# Reading an antibody interface, substitution by substitution

The starting design is an antibody Fv set against a helical surface of a plasmid stabilization protein from Pseudomonadota. Nothing here has been made or tested: structures and binding effects alike are predictions.

Target: MRLVQWSNDALDDLEKQIVHIAMDNATAARQVAKRIRETGDALKEFATGRPGRVSGTYEKSVNRLPYIIVYALNDGDTVLTILRVVHTARNWPEDDWPER

Starting design: VH: QVQLLESGGKLVKPGGSLRLSCAASGFNFLLYLMIWIRQAPGKGLEWISYIWSRTEATIYADSLMGRFTISRDNAKNSLYLQMNSLRTEDTAVYYCARRIPDFFSPITDDTMKIHWGQGTLVTVSS VL: DIVMTQSPLSLPVTPGEPASISCRSSQSLLDSDGDNMLEWYLQKPGQSPQLLIYLASNRFSGVPDRFSGSGSGTDFTLKISRVEAEDAGVYYCMQSYENKRTFGGGTKVEIK

Backbone model:
């Protein structure tokens, strides 16, 4: 198994997505957060994402939800860093993609 | 060692204002939502407000009627409560508390652990 | 706001006897995962509150097994099978179903 860590940008993305939902529906917010965390944590065993739009990154869709987890493998594939959590209905401006 | 230290509680006249502070140390402040809870003398616990760590989004009890503002300074590991238009019923011990946000972590013993400060007394009296 | 109603308000108990505290919410606390979003706290004299039970029935680490929580939806119960002297204090239920948390009014357990 590899180590999974969440970057500060990914934690910021996650909180922004969840707070937006929670203001209207706390129960839905808990469900969405759980699905995103479980999808990210599962990458420790199987890094099943597809090559991402930015070279050196990978993307994993959150099943049946409009979210994508963007990650990179560092340190000889022993560490997986989750870089961003992105809503699929939103275009990615190339300048917003995390570099670190 | 986790420490939460409230300060700023004092005697204030009705209609006055007061700012409470809570200094946090011994943990990563950015991982925790911060909470104010109060307890009037001889009365039960009343949740006041919490503030999310990264977005600083806020939720308030309706009973405050917009008179209180929670804020945090993540660079200084500090939580604040600005209290305006104070009334005698605001007399209470005010507790600072921290908790990992329910939404970001599984509900377990570790994530349900709340650390409370010792409280600071606010007295509103004419 | 979700109103939390506790009974009784005061509960004198002889050491070694059982105690039971009721908490009722104005709406269901059952979330879509089937979890009851209810917590029980004890505030001993001169101390900050401490967590006893979360998700209605899960004992927090270090809480003695004489404490048990039960119930679902709107009706919840905290039971102490054999009350000990250190159990004296005020017990509160709290809902975490909504962002705006609310506490019950408290139940003062006194050792006779």
């Amino acid at each position: 198994m590899r180590l999974v860590q969440w970057s500060n940008d990914a934690l910021d993305d996650l909180e922004k997505q969840i707070v937006h939902i929670a203001m209207d529906n706390a129960t839905a917010a808990r469900q969405v957060a759980k699905r995103i965390r479980e999808t990210g944590d599962a990458l420790k065993e199987f890094a099943t994402g597809r090559p991402g739009r930015v070279s050196g990154t990978y993307e994993k869709s959150v099943n049946r939800l409009p979210y994508i987890i963007v990650y990179a493998l560092n340190d000889g594939d022993t560490v997986l860093t989750i870089l961003r959590v992105v809503h699929t209905a939103r275009n990615w401006p190339e300048d917003d993609w995390p570099e670190r | 060692q986790v420490q939460l230290l409230e300060s700023g509680g004092k005697l204030v006249k009705p209609g006055g204002s007061l700012r409470l502070s809570c200094a946090a140390s011994g943990f990563n402040f950015l991982l925790y939502l911060m909470i104010w809870i109060r307890q009037a003398p001889g009365k039960g616990l009343e949740w006041i407000s919490y503030i999310w760590s990264r977005t600083e989004a806020t939720i308030y009890a309706d009973s405050l009627m917009g008179r209180f503002t929670i804020s945090r300074d993540n660079a200084k590991n500090s939580l604040y409560l600005q209290m305006n238009s104070l009334r005698t019923e605001d007399t209470a011990v005010y507790y600072c508390a921290r908790r990992i946000p329910d939404f970001f972590s599984p509900i377990t013993d570790d994530t349900m652990k709340i650390h409370w400060g010792q409280g600071t007394l606010v007295t509103v009296s004419s | 706001d979700i109103v939390m109603t506790q009974s009784p308000l005061s509960l004198p108990v002889t050491p070694g006897e059982p105690a039971s505290i009721s908490c009722r919410s104005s709406q269901s606390l059952l979330d879509s995962d089937g979890d009851n979003m209810l917590e029980w706290y004890l505030q001993k004299p001169g101390q900050s509150p401490q967590l006893l039970i979360y998700l209605a029935s899960n004992r927090f680490s270090g809480v003695p097994d004489r404490f048990s929580g039960s119930g679902s939806g709107t009706d919840f119960t905290l039971k102490i099978s054999r009350v000990e002297a250190e159990d004296a204090g005020v017990y509160y239920c709290m809902q975490s179903y909504e962002n705006k948390r609310t506490f019950g009014g408290g139940t003062k357990v006194e050792i006779k």

Numbering runs sequentially along each chain. Heavy CDR-H2 surrounds target E15, CDR-H3 lays two phenylalanines against the helices, and the light chain meets target A22, R30, Q31 and K34. Each design is made from, and compared with, the best so far, called the incumbent.

## Design 1

Heavy W52 packs against target E15, I18 and V19, and light M37 against target R30. What does heavy W52N with light M37E do to binding?

It severely impairs predicted binding. No reliable pose emerges, so new contacts cannot be read. Replacing two nonpolar side chains with polar ones probably removes important packing.

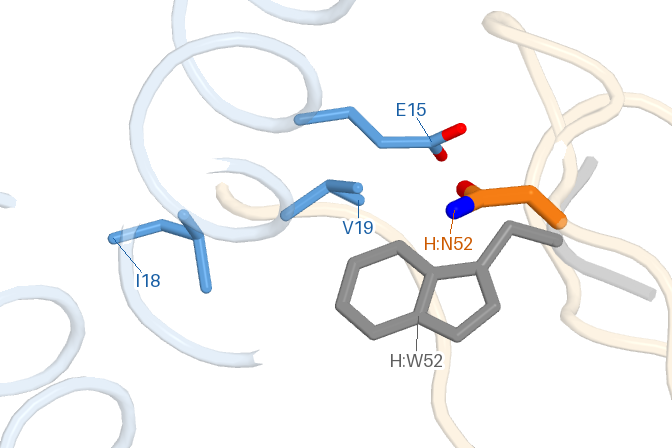
Heavy W52N laid onto the earlier pose by target E15, I18 and V19, with the old side chain gray, the new orange and target residues blue. The close-ups each come from a single predicted structure, whose polar contacts are dashed; only those that persist from model to model count as bonds in the text.

## Design 2

Light D31 forms a salt bridge with target R30, and light S32 hydrogen-bonds to target Q31. If light D31N/S32P were the only difference, would binding stay the same?

Yes, roughly, by prediction. N31 makes no lasting contact, while P32 rests against target T27 and Q31, perhaps offsetting the lost polar bonds. The incumbent stays.

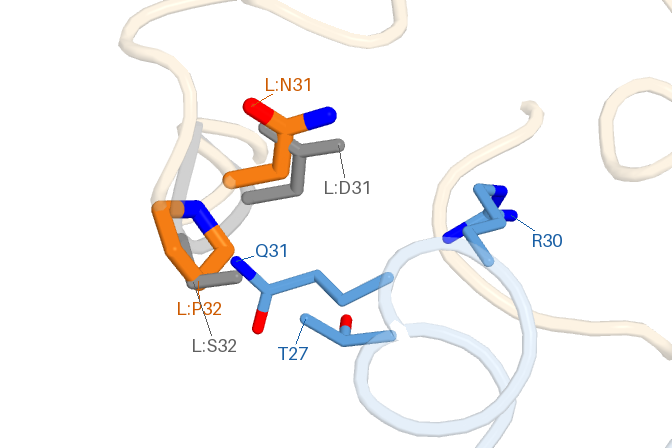
Light D31N/S32P near target T27, R30 and Q31.

## Design 3

Heavy F104 contacts target L14, E15 and R37; light D33 bonds to target Q31 and K34; light N99 hydrogen-bonds to target A22's backbone. Does heavy F104L with light D33Y/N99L bind more strongly, more weakly or equally?

More weakly, in the model. All three new residues pack against the target, but the salt bridge to K34 and these positions' hydrogen bonds disappear. Nonpolar contact seems a poor exchange.

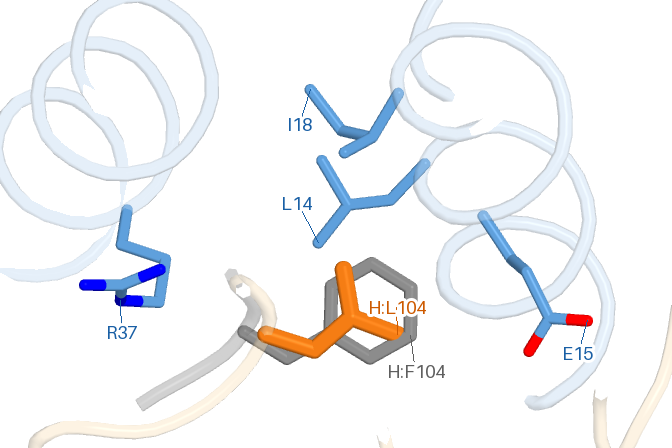
Heavy F104L with target L14, E15, I18 and R37.

## Design 4

Heavy L31 has no consistent target contact, and heavy S105, in CDR-H3, grazes target R37. Is heavy L31M/S105A a gain, a loss or a wash?

A predicted gain, and the new incumbent. M31 and A105 touch no more than their predecessors, so the contacts do not explain it.

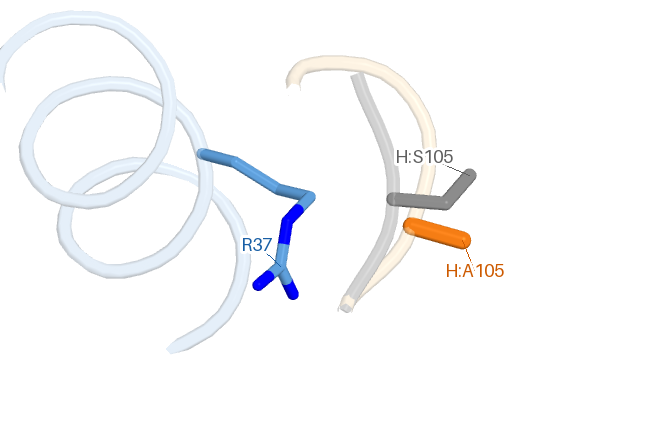
Heavy S105A beside target R37.

## Design 5

In the incumbent, heavy W52 packs against target E15 and V19, F104 against target L11, and A105 brushes target R37. Is binding preserved, improved or reduced after heavy W52F/F104L/A105V?

Predicted binding is reduced. F52 keeps the same partners, V105 still skims R37, and L104 shifts to L14 and gains a backbone hydrogen bond to R37. Smaller side chains at 52 and 104 may fill the interface less well.

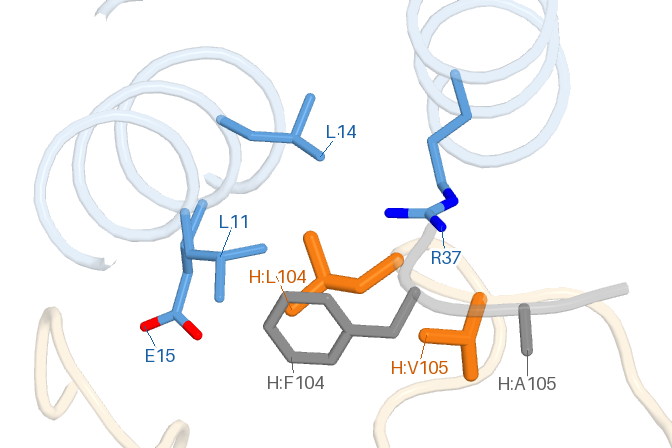
Heavy F104L/A105V with target L11, L14, E15 and R37.

## Design 6

Heavy T58 just reaches target M23; heavy K113 and light R101 have no steady partners. How does heavy T58S/K113Y with light R101Y alter recognition?

Modelled recognition improves, and this becomes the incumbent. The substituted residues add no contacts, but heavy M31, heavy I107 and light D33 now pack against target L11, W6 and K34, respectively. Shedding two positive charges may ease the approach to a surface bearing R30, K34 and R37.

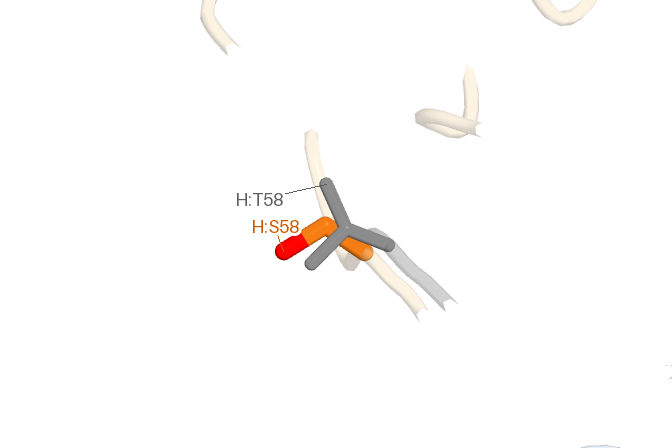
Heavy T58S, with no target residue close enough to draw.

## Design 7

Heavy M112 and light F60 make no regular contact, and light E98 grazes target A26. What does heavy M112S with light F60A/E98G do to binding?

It leaves predicted binding about unchanged, so the incumbent stays. The smaller replacements remain peripheral, where trimming apparently costs little.

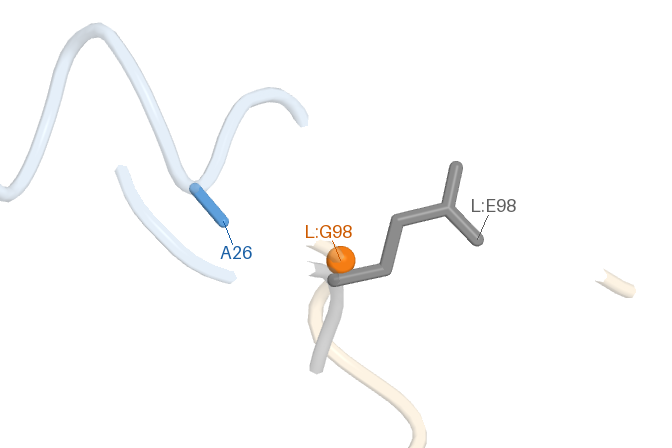
Light E98G beside target A26.

## Design 8

Heavy S58 brushes target M23, light S96 brushes target R30, and light N99 bonds to target A22's backbone. Would binding remain the same with heavy S58D and light S96D/N99W?

No, it is expected to decrease. D58 loses touch, D96 forms a salt bridge with R30, and W99 packs against target I18, A29 and R30. Meanwhile heavy S53 loses its hydrogen bond to target E15, and heavy I59 leaves M23. The bulky tryptophan may push the binder out of register.

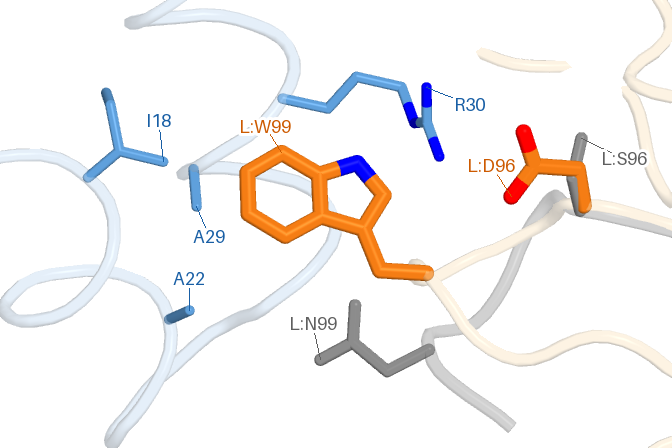
Light S96D/N99W near target I18, A22, A29 and R30, with the old binder laid onto the new pose.

## Design 9

Heavy S53 hydrogen-bonds to target E15 through both backbone and side chain; light N99 bonds to target A22. Is heavy S53D with light N99T a stronger binder, a weaker one or no different?

A much weaker predicted binder. T99 keeps the bond to A22, but D53 puts a negative charge beside E15. Repulsion in place of hydrogen bonding is the likely cause.

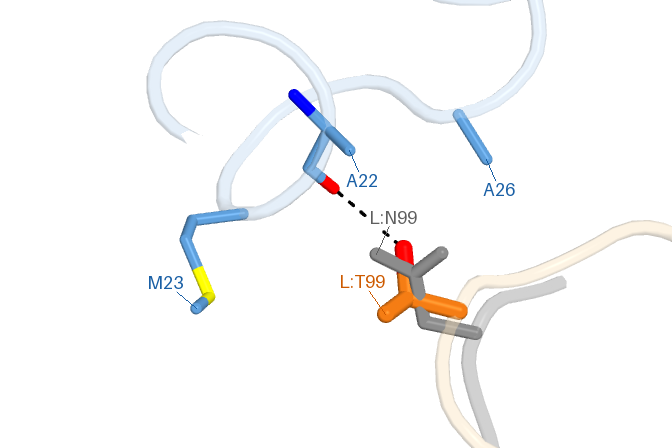
Light N99T with target A22, M23 and A26.

## Design 10

Heavy R54 packs against target L11, D12 and E15, forming a salt bridge with D12. Heavy E56 skims E15, and light N99 bonds to target A22. Heavy R54I/E56N with light N99I: gain, loss or wash?

A computed loss. I54 retains packing and its backbone bond to E15, N56 drifts out of contact, and I99 packs against target A22 and M23. Neither isoleucine can supply the old side chain's polar bond, which probably matters.

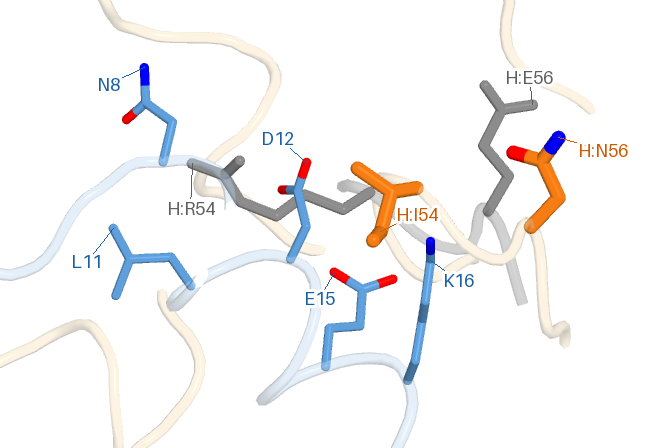
Heavy R54I/E56N near target N8, L11, D12, E15 and K16.

## Design 11

Neither heavy P101, in CDR-H3, nor light L30, in CDR-L1, steadily touches the target. Does heavy P101S with light L30V preserve, improve or reduce binding?

Predicted binding is roughly preserved, and the incumbent stays. Both positions remain out of contact. Heavy W52 reaches target A22 and M23 and heavy R54 bonds to target N8, while light D33 loses packing against target K34.

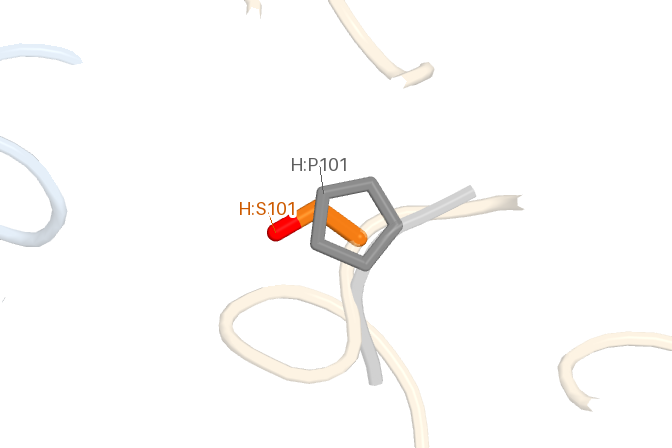
Heavy P101S, with no target residue within drawing range.

## Design 12

Heavy S53 bonds twice to target E15; light Y97 hydrogen-bonds to target T27 and, through its backbone, R30. How does heavy S53T with light Y97D change recognition?

Modelled recognition worsens sharply. T53 keeps one bond to E15, D97 trades the tyrosine's bonds for a salt bridge with R30, and light N99 lets go of target A22. One new charge pair apparently cannot repay these losses.

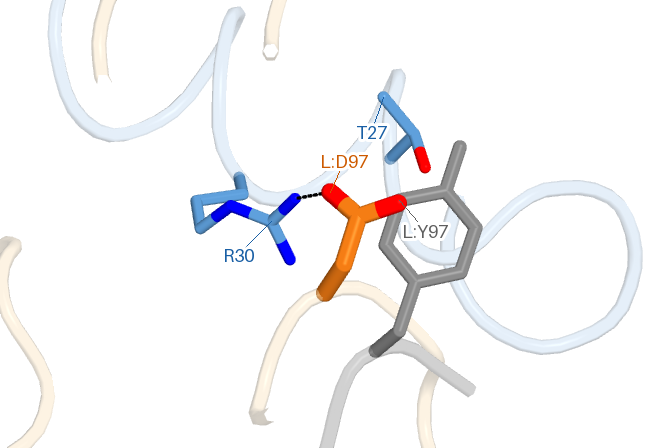
Light Y97D with target T27 and R30.

## Design 13

Heavy S58 grazes target M23, I59 packs against it, and F104 covers target L11 and L14. What does heavy S58I/I59S/F104M do to binding?

It greatly impairs predicted binding. I58 still hardly reaches M23, S59 loses it, and M104 keeps only L11. Thinning two hydrophobic patches at once is the probable cost.

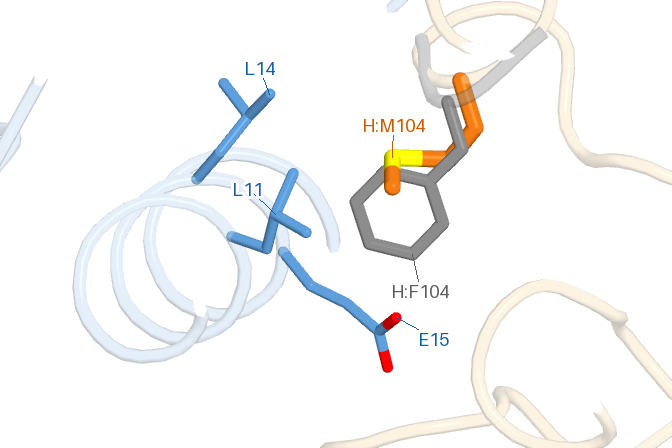
Heavy F104M with target L11, L14 and E15.

## Design 14

Heavy S53 and T55 each hydrogen-bond twice to target E15, and T55 also packs against target K16. Would heavy S53T/T55F leave binding the same?

No, it is predicted to fall steeply. T53 keeps both bonds, but F55 only packs, against target D12, E15 and K16. Losing the hydroxyl at 55 plausibly leaves E15 short of donors, though S53T, shared with design 12, may contribute.

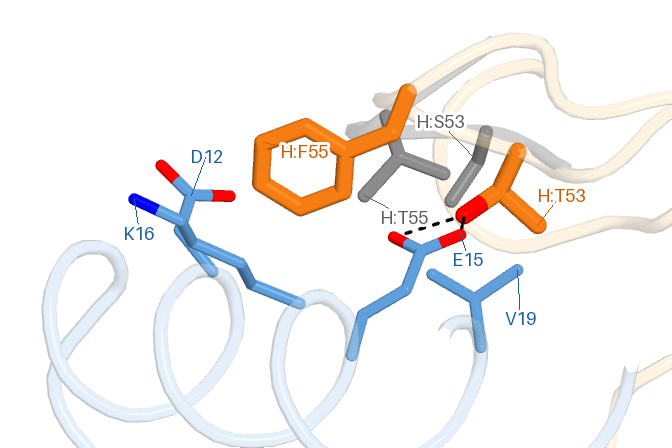
Heavy S53T/T55F near target D12, E15, K16 and V19.

## Design 15

Heavy P101 and light L30 lack steady contacts, and light E98 brushes target A26. Does heavy P101S with light L30V/E98G make a stronger binder, a weaker one or neither?

A stronger predicted binder, and the new incumbent. The substituted positions stay peripheral. Heavy W52 extends to target A22 and M23, heavy R54 bonds to target N8's backbone, and light D31 loses its salt bridge with target R30. Only E98G separates this from design 11, so glycine seems to tip the balance, perhaps by relaxing CDR-L3, although it brought no gain with other partners in design 7.

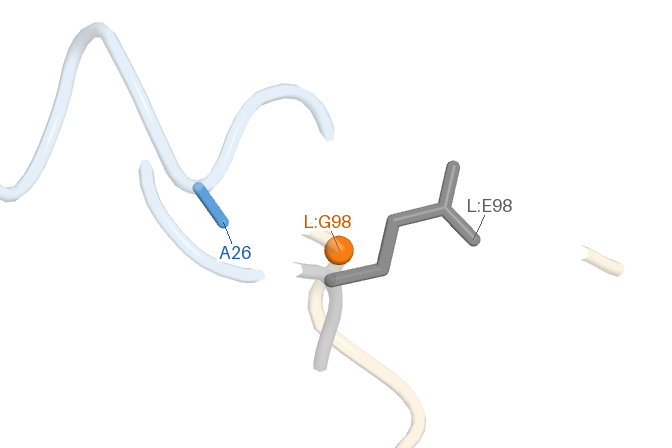
Light E98G next to target A26.

## Design 16

Heavy E56 skims target E15, while heavy I100 and light F60 have no stable contact. Is heavy E56G/I100L with light F60A a gain, a loss or a wash?

A predicted wash, so the incumbent stays. Heavy S53 regains a backbone bond to E15 and heavy A57 packs against target V19, but the substituted positions remain marginal.

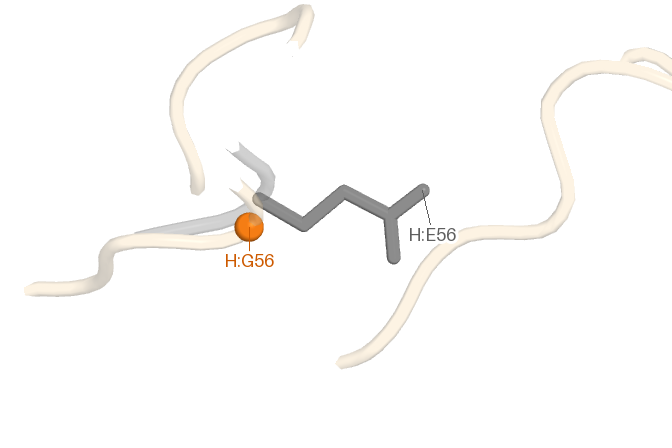
Heavy E56G, with no target residue near enough to show.

## What the target wants

Design 15 is the best overall, with a confidently modelled interface and far better predicted binding than the start. It carries heavy L31M/T58S/P101S/S105A/K113Y and light L30V/E98G/R101Y.

Final design: VH: QVQLLESGGKLVKPGGSLRLSCAASGFNFLMYLMIWIRQAPGKGLEWISYIWSRTEASIYADSLMGRFTISRDNAKNSLYLQMNSLRTEDTAVYYCARRISDFFAPITDDTMYIHWGQGTLVTVSS VL: DIVMTQSPLSLPVTPGEPASISCRSSQSLVDSDGDNMLEWYLQKPGQSPQLLIYLASNRFSGVPDRFSGSGSGTDFTLKISRVEAEDAGVYYCMQSYGNKYTFGGGTKVEIK

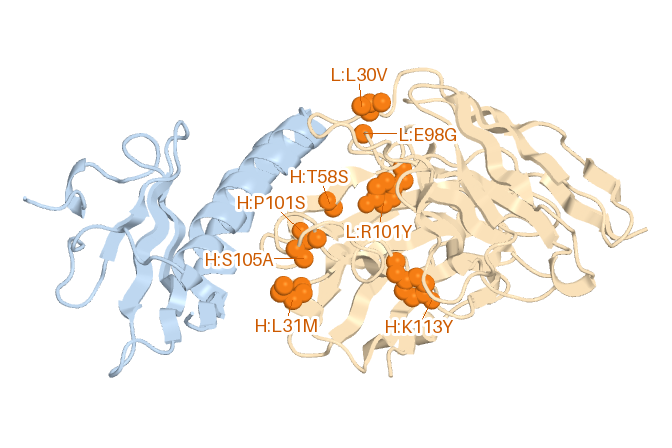
The final complex, target pale blue and binder pale orange, with side chains that differ from the start as orange spheres.

The predictions favor keeping the core and tuning its margins. Since substitutions came in groups, individual preferences are inferences. On the heavy chain, they favor small hydroxyl residues at S53 and T55 for target E15, and a positive R54 for target D12. Large aromatics at W52, F103 and F104 cover the target's nonpolar stretch from L11 to M23, helped by hydrophobic I59.

On the light chain, they favor acidic D33 for target K34, M37 and Y97 against target R30, and N99 donating hydrogen bonds to the target backbone at A22 and M23. They disfavor an acid at heavy 53, smaller core hydrophobic residues, and trading polar bonds for bulk. Extra acids near target R30 appear only in designs predicted to bind worse.